The target was a DUF306 domain-containing protein from Alphaproteobacteria.

Target sequence: MKSIFFLLIFFTFSLNAKELTFKSTGKLIRNEVTEFPDGGKFISFKHEGGFETNIGKYGRYQCNGSILYNKQSALENMFFACRNIDQNGDIFISMGKRKKGSDLDRAVGQTNIIDAEGFWKNYIGYKCTYSVVYVEEIVFSPVKCKN

Starting minibinder sequence: SSSSFDGNDDKTVDELIEDIEDGIDLLEDSVPDGIFSKEVAVDILEYLQHIVEEYLEKYKDKDDSEDEDIEELEKLLKYVNSLIQKYIDEVEEQ

Here is the predicted structure of the unmutated complex.
Amino acid sequence: MKSIFFLLIFFTFSLNAKELTFKSTGKLIRNEVTEFPDGGKFISFKHEGGFETNIGKYGRYQCNGSILYNKQSALENMFFACRNIDQNGDIFISMGKRKKGSDLDRAVGQTNIIDAEGFWKNYIGYKCTYSVVYVEEIVFSPVKCKN
Amino acid sequence: SSSSFDGNDDKTVDELIEDIEDGIDLLEDSVPDGIFSKEVAVDILEYLQHIVEEYLEKYKDKDDSEDEDIEELEKLLKYVNSLIQKYIDEVEEQ
């Protein structure tokens, strides 16, 4: 009697979690440059936009970050964090960094969900892969996240 | 390296392969969905190709027991190259 029940429980622990995907569209709204005498520069940037997901969540996002270019005009470091708020007011924070990439807009990078509230608490620790494409100041970014 | 920042950013070969494969999966979904053009896909794949080539150069000069890593990186490079050629051919057929 109990052995059949334990077998059913064992089979029901199969994890069929759907991959979390985002489609984001936003705008570069701040791009402030500190130029170095040697030709390097530091950029402070901000993106704002909207996101939608494959799980019925949608909302707005705001990212802030910095880029360091060395004196050869090559990207040396990029760090950013994004605050995302969904249609129910639940928040998650993603963070990413890049040490090297394409000159402008054709990059693939990773972020992690490092903090969250409400619905998104179950997504803390997720690793997300993103890409970006710019059309002038408008940014398009597909994202896939997994645990 | 003397800083935690420098030490935290090095990827193992396995971590690099996973990250590149995840990037390819994102890319391959994004082209049929219309998010990326095939020309953009080539640009992104060429960036990934460059990263794999840098890791191959780094490990080919070593004289130790990491031949398995070289083989995995060479397989990945071959795959990335085949995708680049696929998308280039498709662009030229338009």

No binding measurements entered this work; all structures and outcomes were computed predictions.

The first variant carried the binder mutation p.Lys78Asp, and the predicted verdict was an equivalent binder. Position 78 lay in helix 3, where neither lysine nor aspartate made lasting contact with the target, which probably explained why reversing the charge mattered so little. The starting design remained the running best.

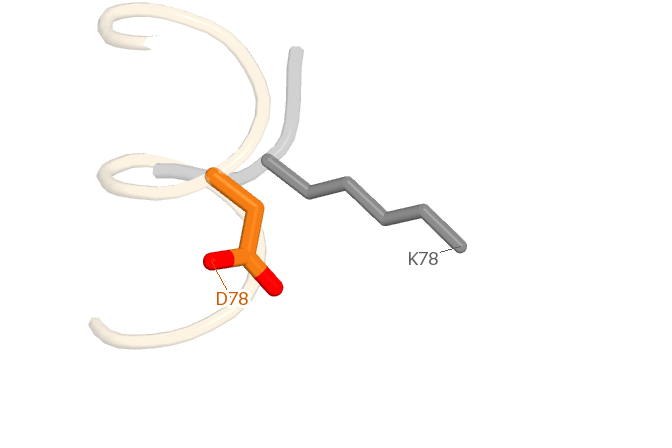
Binder mutation p.Lys78Asp, with the old side chain gray and the new one orange; target residues, blue in close-ups, were too distant to be drawn. In every panel, a dashed line is a polar contact in that particular model; the description keeps to bonds found in a majority of the models.

The bottom line on p.Leu27Val, p.Ile35Tyr and p.Val52Ala together was improved predicted binding. In a binder loop, Ile35 had rested against target Lys23 and Pro142. Tyr35 kept both contacts, reached target Phe140 and formed a hydrogen bond to the backbone of target Ser24. Binder positions 27 and 52, in helices 1 and 2, had no stable target contact before or after. The larger ring and its hydroxyl offered a plausible explanation, although the tyrosine was not tested alone, and the gain came despite binder Asp29 moving near the like-charged target Glu19. All three mutations were carried forward.

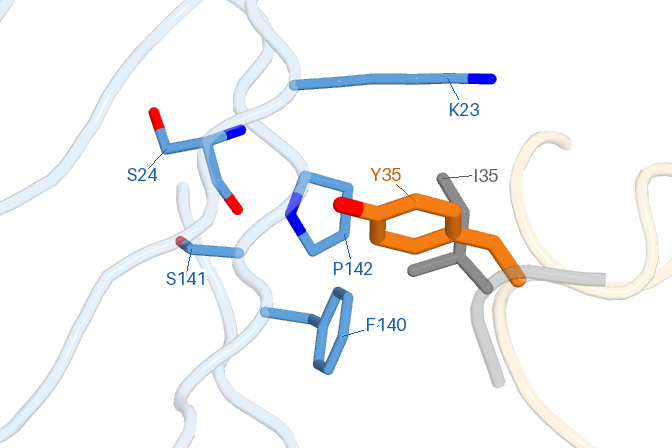
Binder mutation p.Ile35Tyr with target Lys23, Ser24, Phe140, Ser141 and Pro142.

Given p.Asp43Glu, the variant was expected to roughly equal the running best in binding the target. Asp43, in binder helix 2, already formed a salt bridge with target Arg106. Glutamate preserved the bridge and laid its longer side chain against the arginine, suggesting that either acid could supply the charge and that the extra packing added little. The mutation was not kept.

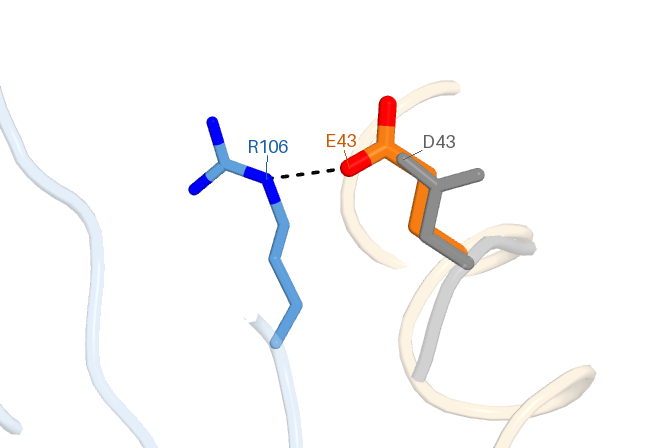
Binder mutation p.Asp43Glu beside target Arg106.

Modeling suggested that, upon p.Phe5Trp, p.Glu18Arg, p.Ser30Gly and p.Asp43Val, the binder lost much of its affinity. The variant could not be placed reliably on the target, so only the former contacts could be read. Binder Phe5 had lain against target Asn77, and binder Ser30 had grazed target Pro142. The two acids, Glu18 and Asp43, had paired with target Lys146 and Arg106, respectively, and neither arginine nor valine could replace such a salt bridge. Glycine might also have loosened helix 1. No single cause could be assigned, and the set was discarded.

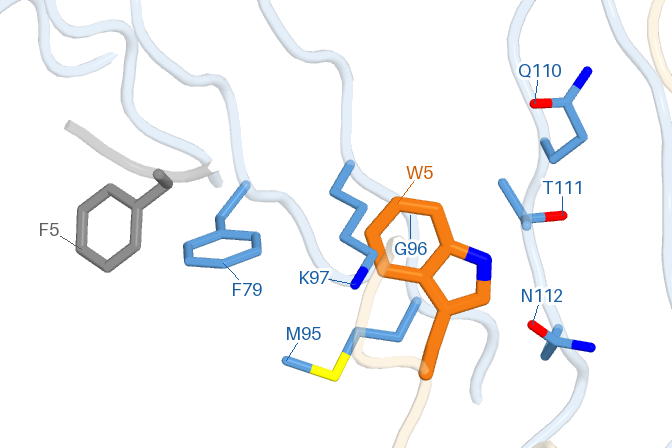
Binder mutation p.Phe5Trp, with the variant laid onto the earlier design's pose, near target Phe79, Met95, Lys97 and Gln110.

For the variant with p.Gly23Ile, p.Phe36Trp and p.Leu48Arg, the predicted verdict was a severely impaired binder. No dependable bound structure emerged. Binder Gly23 had sat just within reach of target Val108 and Thr129, binder Phe36 had covered target Ser131, Val133 and Pro142, and binder Leu48 had met target Val108. Extra bulk at the first two sites could have crowded the target's strands, while arginine would have brought a charge to a nonpolar contact. None of the three was retained.

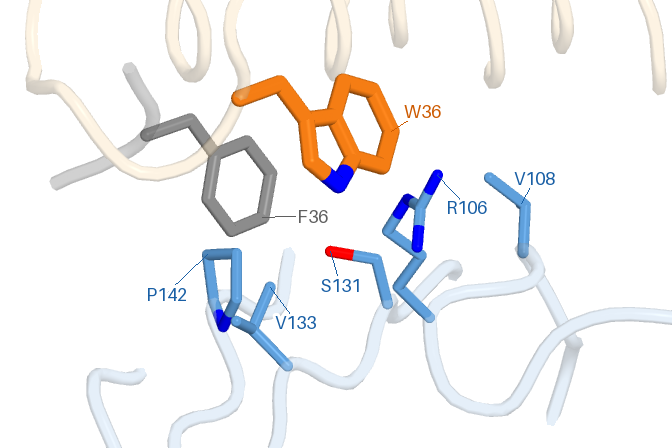
Binder mutation p.Phe36Trp with target Arg106, Val108, Ser131, Val133 and Pro142.

The bottom line on p.Asp22Trp was far poorer predicted binding. Asp22, in binder helix 1, had fitted against target Thr129 while forming a salt bridge with target Lys146. With tryptophan, the binding arrangement became uncertain. This single mutation tied the loss to position 22, though it did not separate removal of the charge from the difficulty of housing a large indole ring. Aspartate stayed.

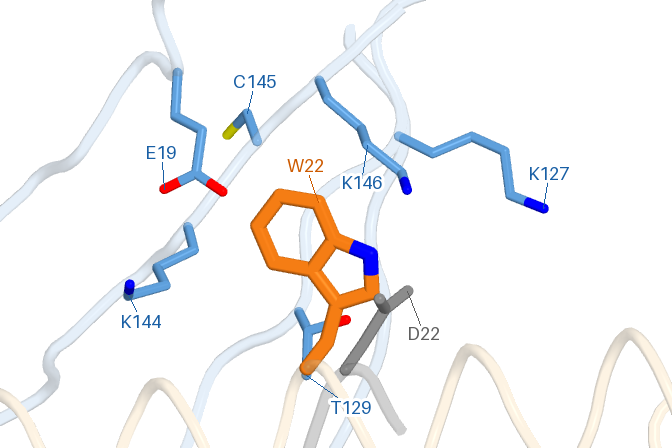
Binder mutation p.Asp22Trp among target Glu19, Lys127, Thr129, Lys144 and Lys146.

Given p.Asp6Lys, p.Lys11Arg and p.Glu18Tyr, the variant was expected to bind about as well as the running best. In the binder's N-terminal loop, position 6 lost a faint contact with target Lys99, and position 11 still only brushed target Gln110. In helix 1, Tyr18 gave up the packing and salt bridge that glutamate had made with target Lys146. That bridge therefore appeared dispensable, at least in this combination. The running best was unchanged.

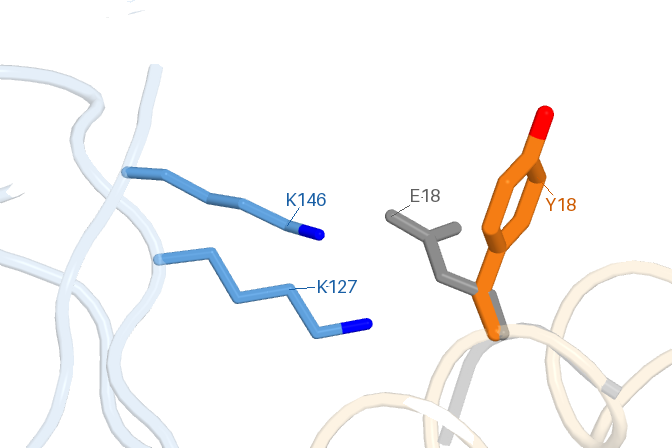
Binder mutation p.Glu18Tyr with target Lys127 and Lys146.

Modeling suggested that, upon p.Asp19Asn, p.Ile44Phe and p.Tyr47Thr, the binder lost affinity. Binder Asn19 still met target Gln110, but a hydrogen bond replaced the salt bridge to target Lys127. In helix 2, Phe44 extended the contact with target Arg106 to Ala107, Val108, Ser131 and Val133. The short Thr47, however, only skimmed a target loop, whereas tyrosine had lain against target Ser102, Ala107 and Val108. Binder Leu48 also parted from Val108. These losses may have outweighed the wider reach at position 44, and the set was dropped.

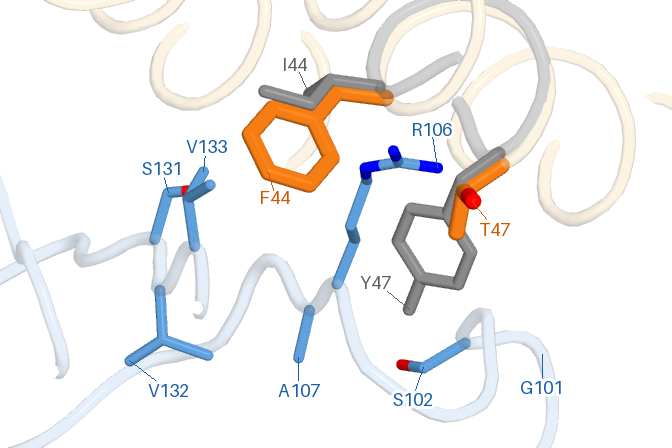
Binder mutations p.Ile44Phe and p.Tyr47Thr with target Gly101, Ser102, Arg106, Ala107, Ser131 and Val133.

The next variant combined p.Phe5Tyr, p.Glu18Phe and p.Asp33Glu, and the computed verdict was a greatly impaired binder. Binder position 5 exchanged packing against target Asn77 for a glancing contact with target Glu76. Binder Phe18 lost the link to target Lys146, while binder Glu33 maintained the salt bridge to target Lys23. Since losing the bridge at position 18 had been tolerated earlier, position 5 was a candidate cause, but the contacts did not explain so large a decline. Nothing was carried forward.

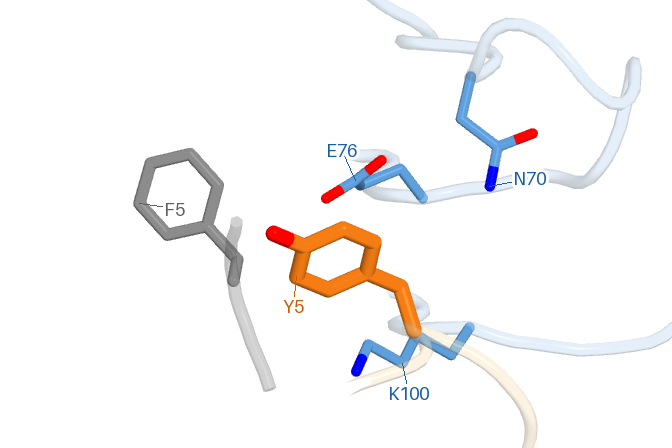
Binder mutation p.Phe5Tyr, with the old binder laid onto the new pose, near target Asn70, Glu76 and Lys100.

For p.Asp19Asn, p.Phe36Leu and p.Leu48Ala, the bottom line was much poorer predicted binding. Binder Asn19 kept only a hydrogen bond to target Lys127. Binder Leu36 reached target Pro142 but no longer Ser131 or Val133, and both Ala48 and its unchanged neighbor Tyr47 lost hold of target Val108. Smaller side chains seemed to leave this nonpolar surface poorly covered, despite a new contact between binder Val40 and target Val133, although the lost charge could also have contributed. The variant was set aside.

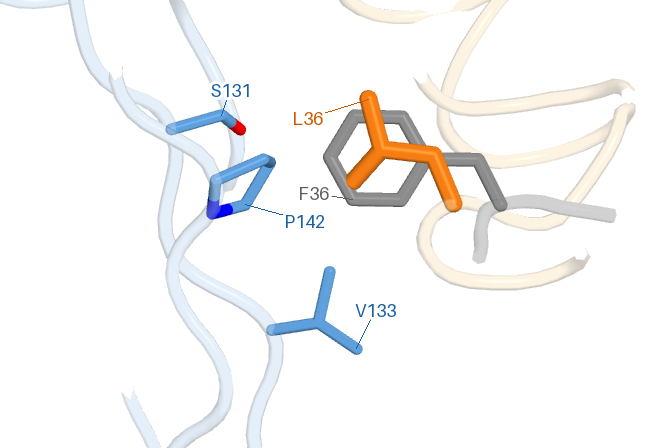
Binder mutation p.Phe36Leu with target Ser131, Val133 and Pro142.

Given p.Ser4Asn, p.Asp19Phe and p.Leu26Ser, the variant was expected to fall far short of the running best in binding. Its position on the target was unresolved. Binder Ser4 had made no persistent contact, but Leu26 of helix 1 had spanned two target strands, touching Thr129, Tyr130, Ser131, Pro142, Val143 and Lys144. A small, polar serine was unlikely to fill that space, and binder Phe19 could not form the salt bridge to target Lys127. Either change could have been costly, and all three were rejected.

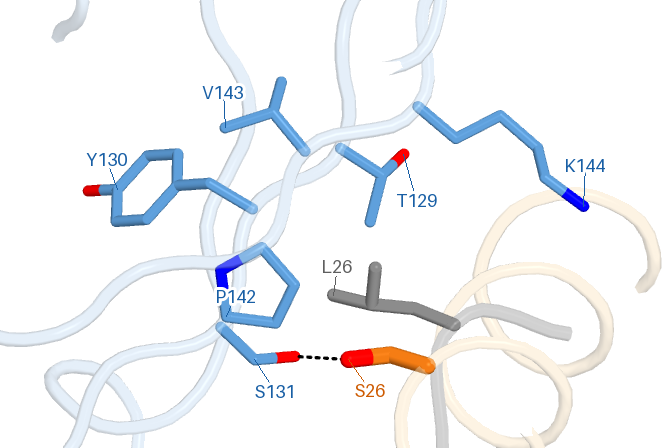
Binder mutation p.Leu26Ser with target Thr129 to Ser131 and Pro142 to Lys144.

Modeling suggested that, upon p.Phe5Leu, p.Asp19Thr, p.Tyr35Ile and p.Phe36Arg, the binder suffered a large loss of affinity. No trustworthy complex was obtained. The mutations removed the binder's acidic partner for target Lys127 and three aromatic rings, including the adjacent pair that had shared target Pro142. Arginine was probably ill suited to nonpolar target Val133 and Pro142, but its effect was not isolated. The running best stood.

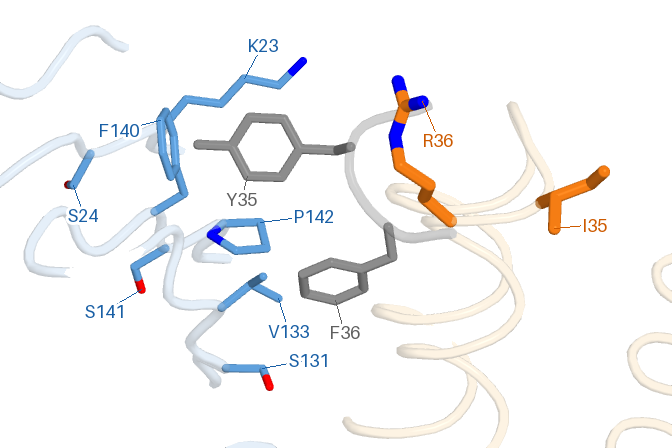
Binder mutations p.Phe36Arg and p.Tyr35Ile, with the variant laid onto the earlier design's pose, near target Lys23, Ser131, Val133, Phe140 and Pro142.

On the variant with p.Phe5Tyr, p.Asp19Ser, p.Asp25Glu and p.Ile44Val, the predicted verdict was a heavily impaired binder. Binder Tyr5 had no settled contact, and binder Ser19 lost the bridge to target Lys127 and scarcely reached target Gln110. Binder Glu25 gained packing and a salt bridge with target Lys144 but stayed near the like-charged target Glu19. In helix 2, Val44 still met target Arg106, and Val40 picked up target Val133. The new contacts apparently could not offset the losses at positions 5 and 19, and the set was not adopted.

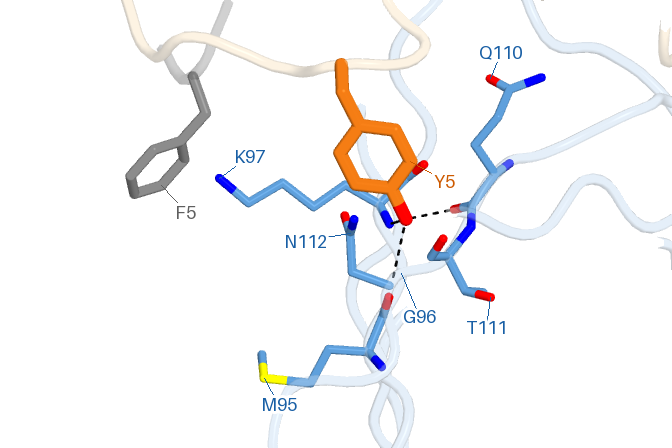
Binder mutation p.Phe5Tyr, with the old binder laid onto the new pose, near target Met95, Lys97, Gln110 and Asn112.

The bottom line on p.Ser4Gln, p.Asp6Met and p.Leu26Tyr was far weaker predicted binding. The two loop positions made marginal contact at most. Binder Tyr26 formed hydrogen bonds with target Ser131 and the backbone of target Pro142, and reached target Val108 while leaving Val143 and Lys144. Elsewhere, binder Glu18 and Asp33 lost their salt bridges, binder Asp22 traded packing against target Thr129 for a bridge to Lys127, and binder Ile44 gained target Val108. The larger ring may have disturbed the surrounding fit, so that new hydrogen bonds brought no net benefit. These mutations were discarded.

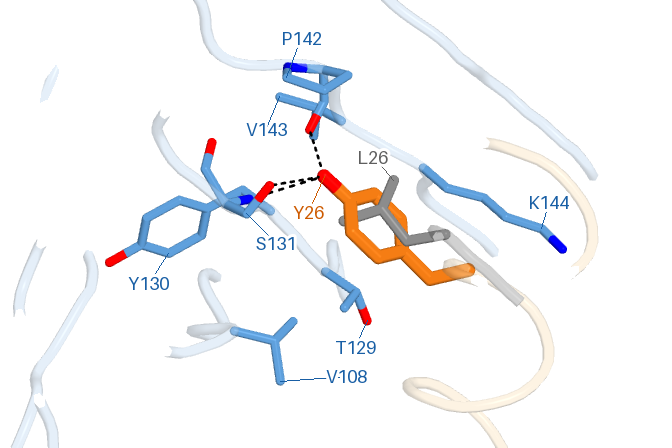
Binder mutation p.Leu26Tyr with target Val108, Thr129 to Ser131 and Pro142 to Lys144.

Given p.Ile44Leu, the variant was expected to surpass the running best in binding the target. Ile44 of binder helix 2 had engaged only target Arg106, whereas leucine also met target Ala107, Val108 and Val133. The two side chains are the same size, but leucine branches farther from the backbone, which probably let it reach this nonpolar patch and may also have suited the helix. The mutation joined the running best.

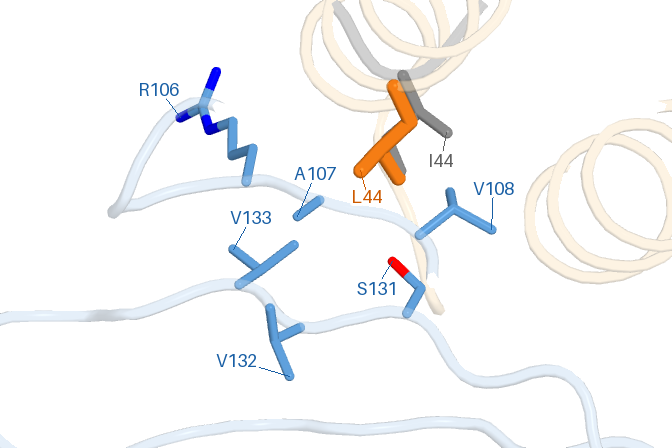
Binder mutation p.Ile44Leu with target Arg106 to Val108 and Ser131 to Val133.

Modeling suggested that, upon p.Ser3Pro, p.Phe36Met and p.Glu54Gln, the binder's affinity fell steeply. Binder position 3 had no regular target partner, and position 54 lost only a slight touch on target Lys100. Binder Met36 merely grazed target Ser131 and Pro142 and left Val133. The whole binder shifted: helix 1 gained some contacts, but Asp22 left target Thr129, and binder Leu44 left target Arg106 and Ala107. A flexible chain plausibly seated the loop less well than a flat ring. The variant was not pursued.

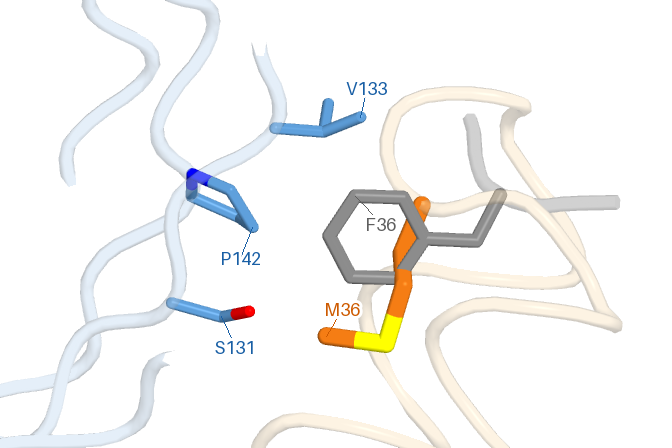
Binder mutation p.Phe36Met with target Ser131, Val133 and Pro142.

For the p.Glu54Asp variant, the predicted verdict was an equivalent binder. Glu54, in binder helix 2, had only just reached target Lys100, and the shorter aspartate made no consistent contact. This peripheral interaction seemed to contribute little, and the running best stayed as it was.

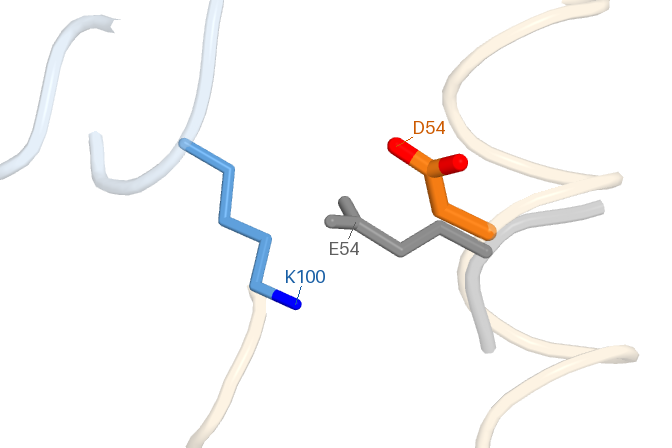
Binder mutation p.Glu54Asp near target Lys100.

The bottom line on p.Asp6Ser, p.Asp10Glu, p.Phe36Tyr and p.Glu54Asp was improved predicted binding. Binder Tyr36 preserved the ring's packing against target Ser131, Val133 and Pro142 and added a hydrogen bond to Ser131, which binder Leu44 now also touched. Binder Ser6, Glu10 and Asp54 had no sustained contacts, with position 10 losing its light touch on target Lys97 and Lys99. Because p.Glu54Asp alone had been neutral and positions 6 and 10 gained no contacts, the tyrosine hydroxyl was the likeliest contributor, though it was not isolated. All four mutations were kept.

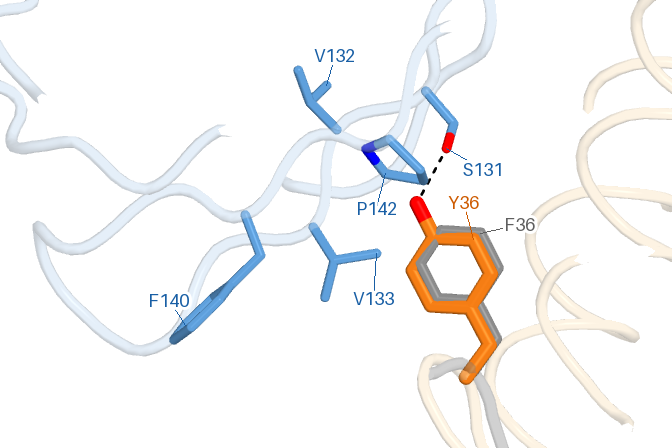
Binder mutation p.Phe36Tyr with target Ser131, Val132, Val133, Phe140 and Pro142.

This variant was the best overall, with a confidently modeled interface and far better predicted binding than the starting design. It carried p.Asp6Ser, p.Asp10Glu, p.Leu27Val, p.Ile35Tyr, p.Phe36Tyr, p.Ile44Leu, p.Val52Ala and p.Glu54Asp.

Final binder sequence: SSSSFSGNDEKTVDELIEDIEDGIDLVEDSVPDGYYSKEVAVDLLEYLQHIAEDYLEKYKDKDDSEDEDIEELEKLLKYVNSLIQKYIDEVEEQ

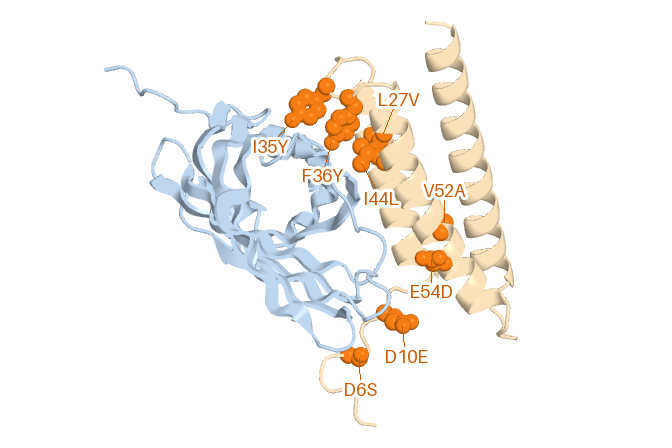
The whole final complex, with the target pale blue, the binder pale orange and the side chains that differed from the start as orange spheres.

Taken together, the predictions favored a closely fitted nonpolar center on the target's strands, bordered by acids facing its basic residues. At the center, binder Leu26 spanned the strands bearing target Thr129 and Pro142, while binder Leu44, Tyr47 and Leu48 gathered around target Val108. Leucine at position 44 was the only gain shown by a single mutation. Tyrosines at binder positions 35 and 36 enclosed target Pro142, the latter also hydrogen bonding to target Ser131. At the border, binder Asp19, Asp22, Asp29 and Asp43 paired with target Lys127, Lys146, Lys144 and Arg106, respectively, and binder Asp9 with target Lys97 and Lys99. Glutamate served about equally at binder position 43, and Glu18 appeared replaceable.

The predictions most directly disfavored tryptophan in place of binder Asp22. With the caution that these mutations always came in groups, they also argued against replacing binder Phe5, neutralizing Asp19, exchanging Leu26 for serine or tyrosine, shortening Tyr47, and shrinking or charging Leu48. At binder position 36 they favored a single aromatic ring, that of phenylalanine or tyrosine, over tryptophan, leucine, methionine or arginine.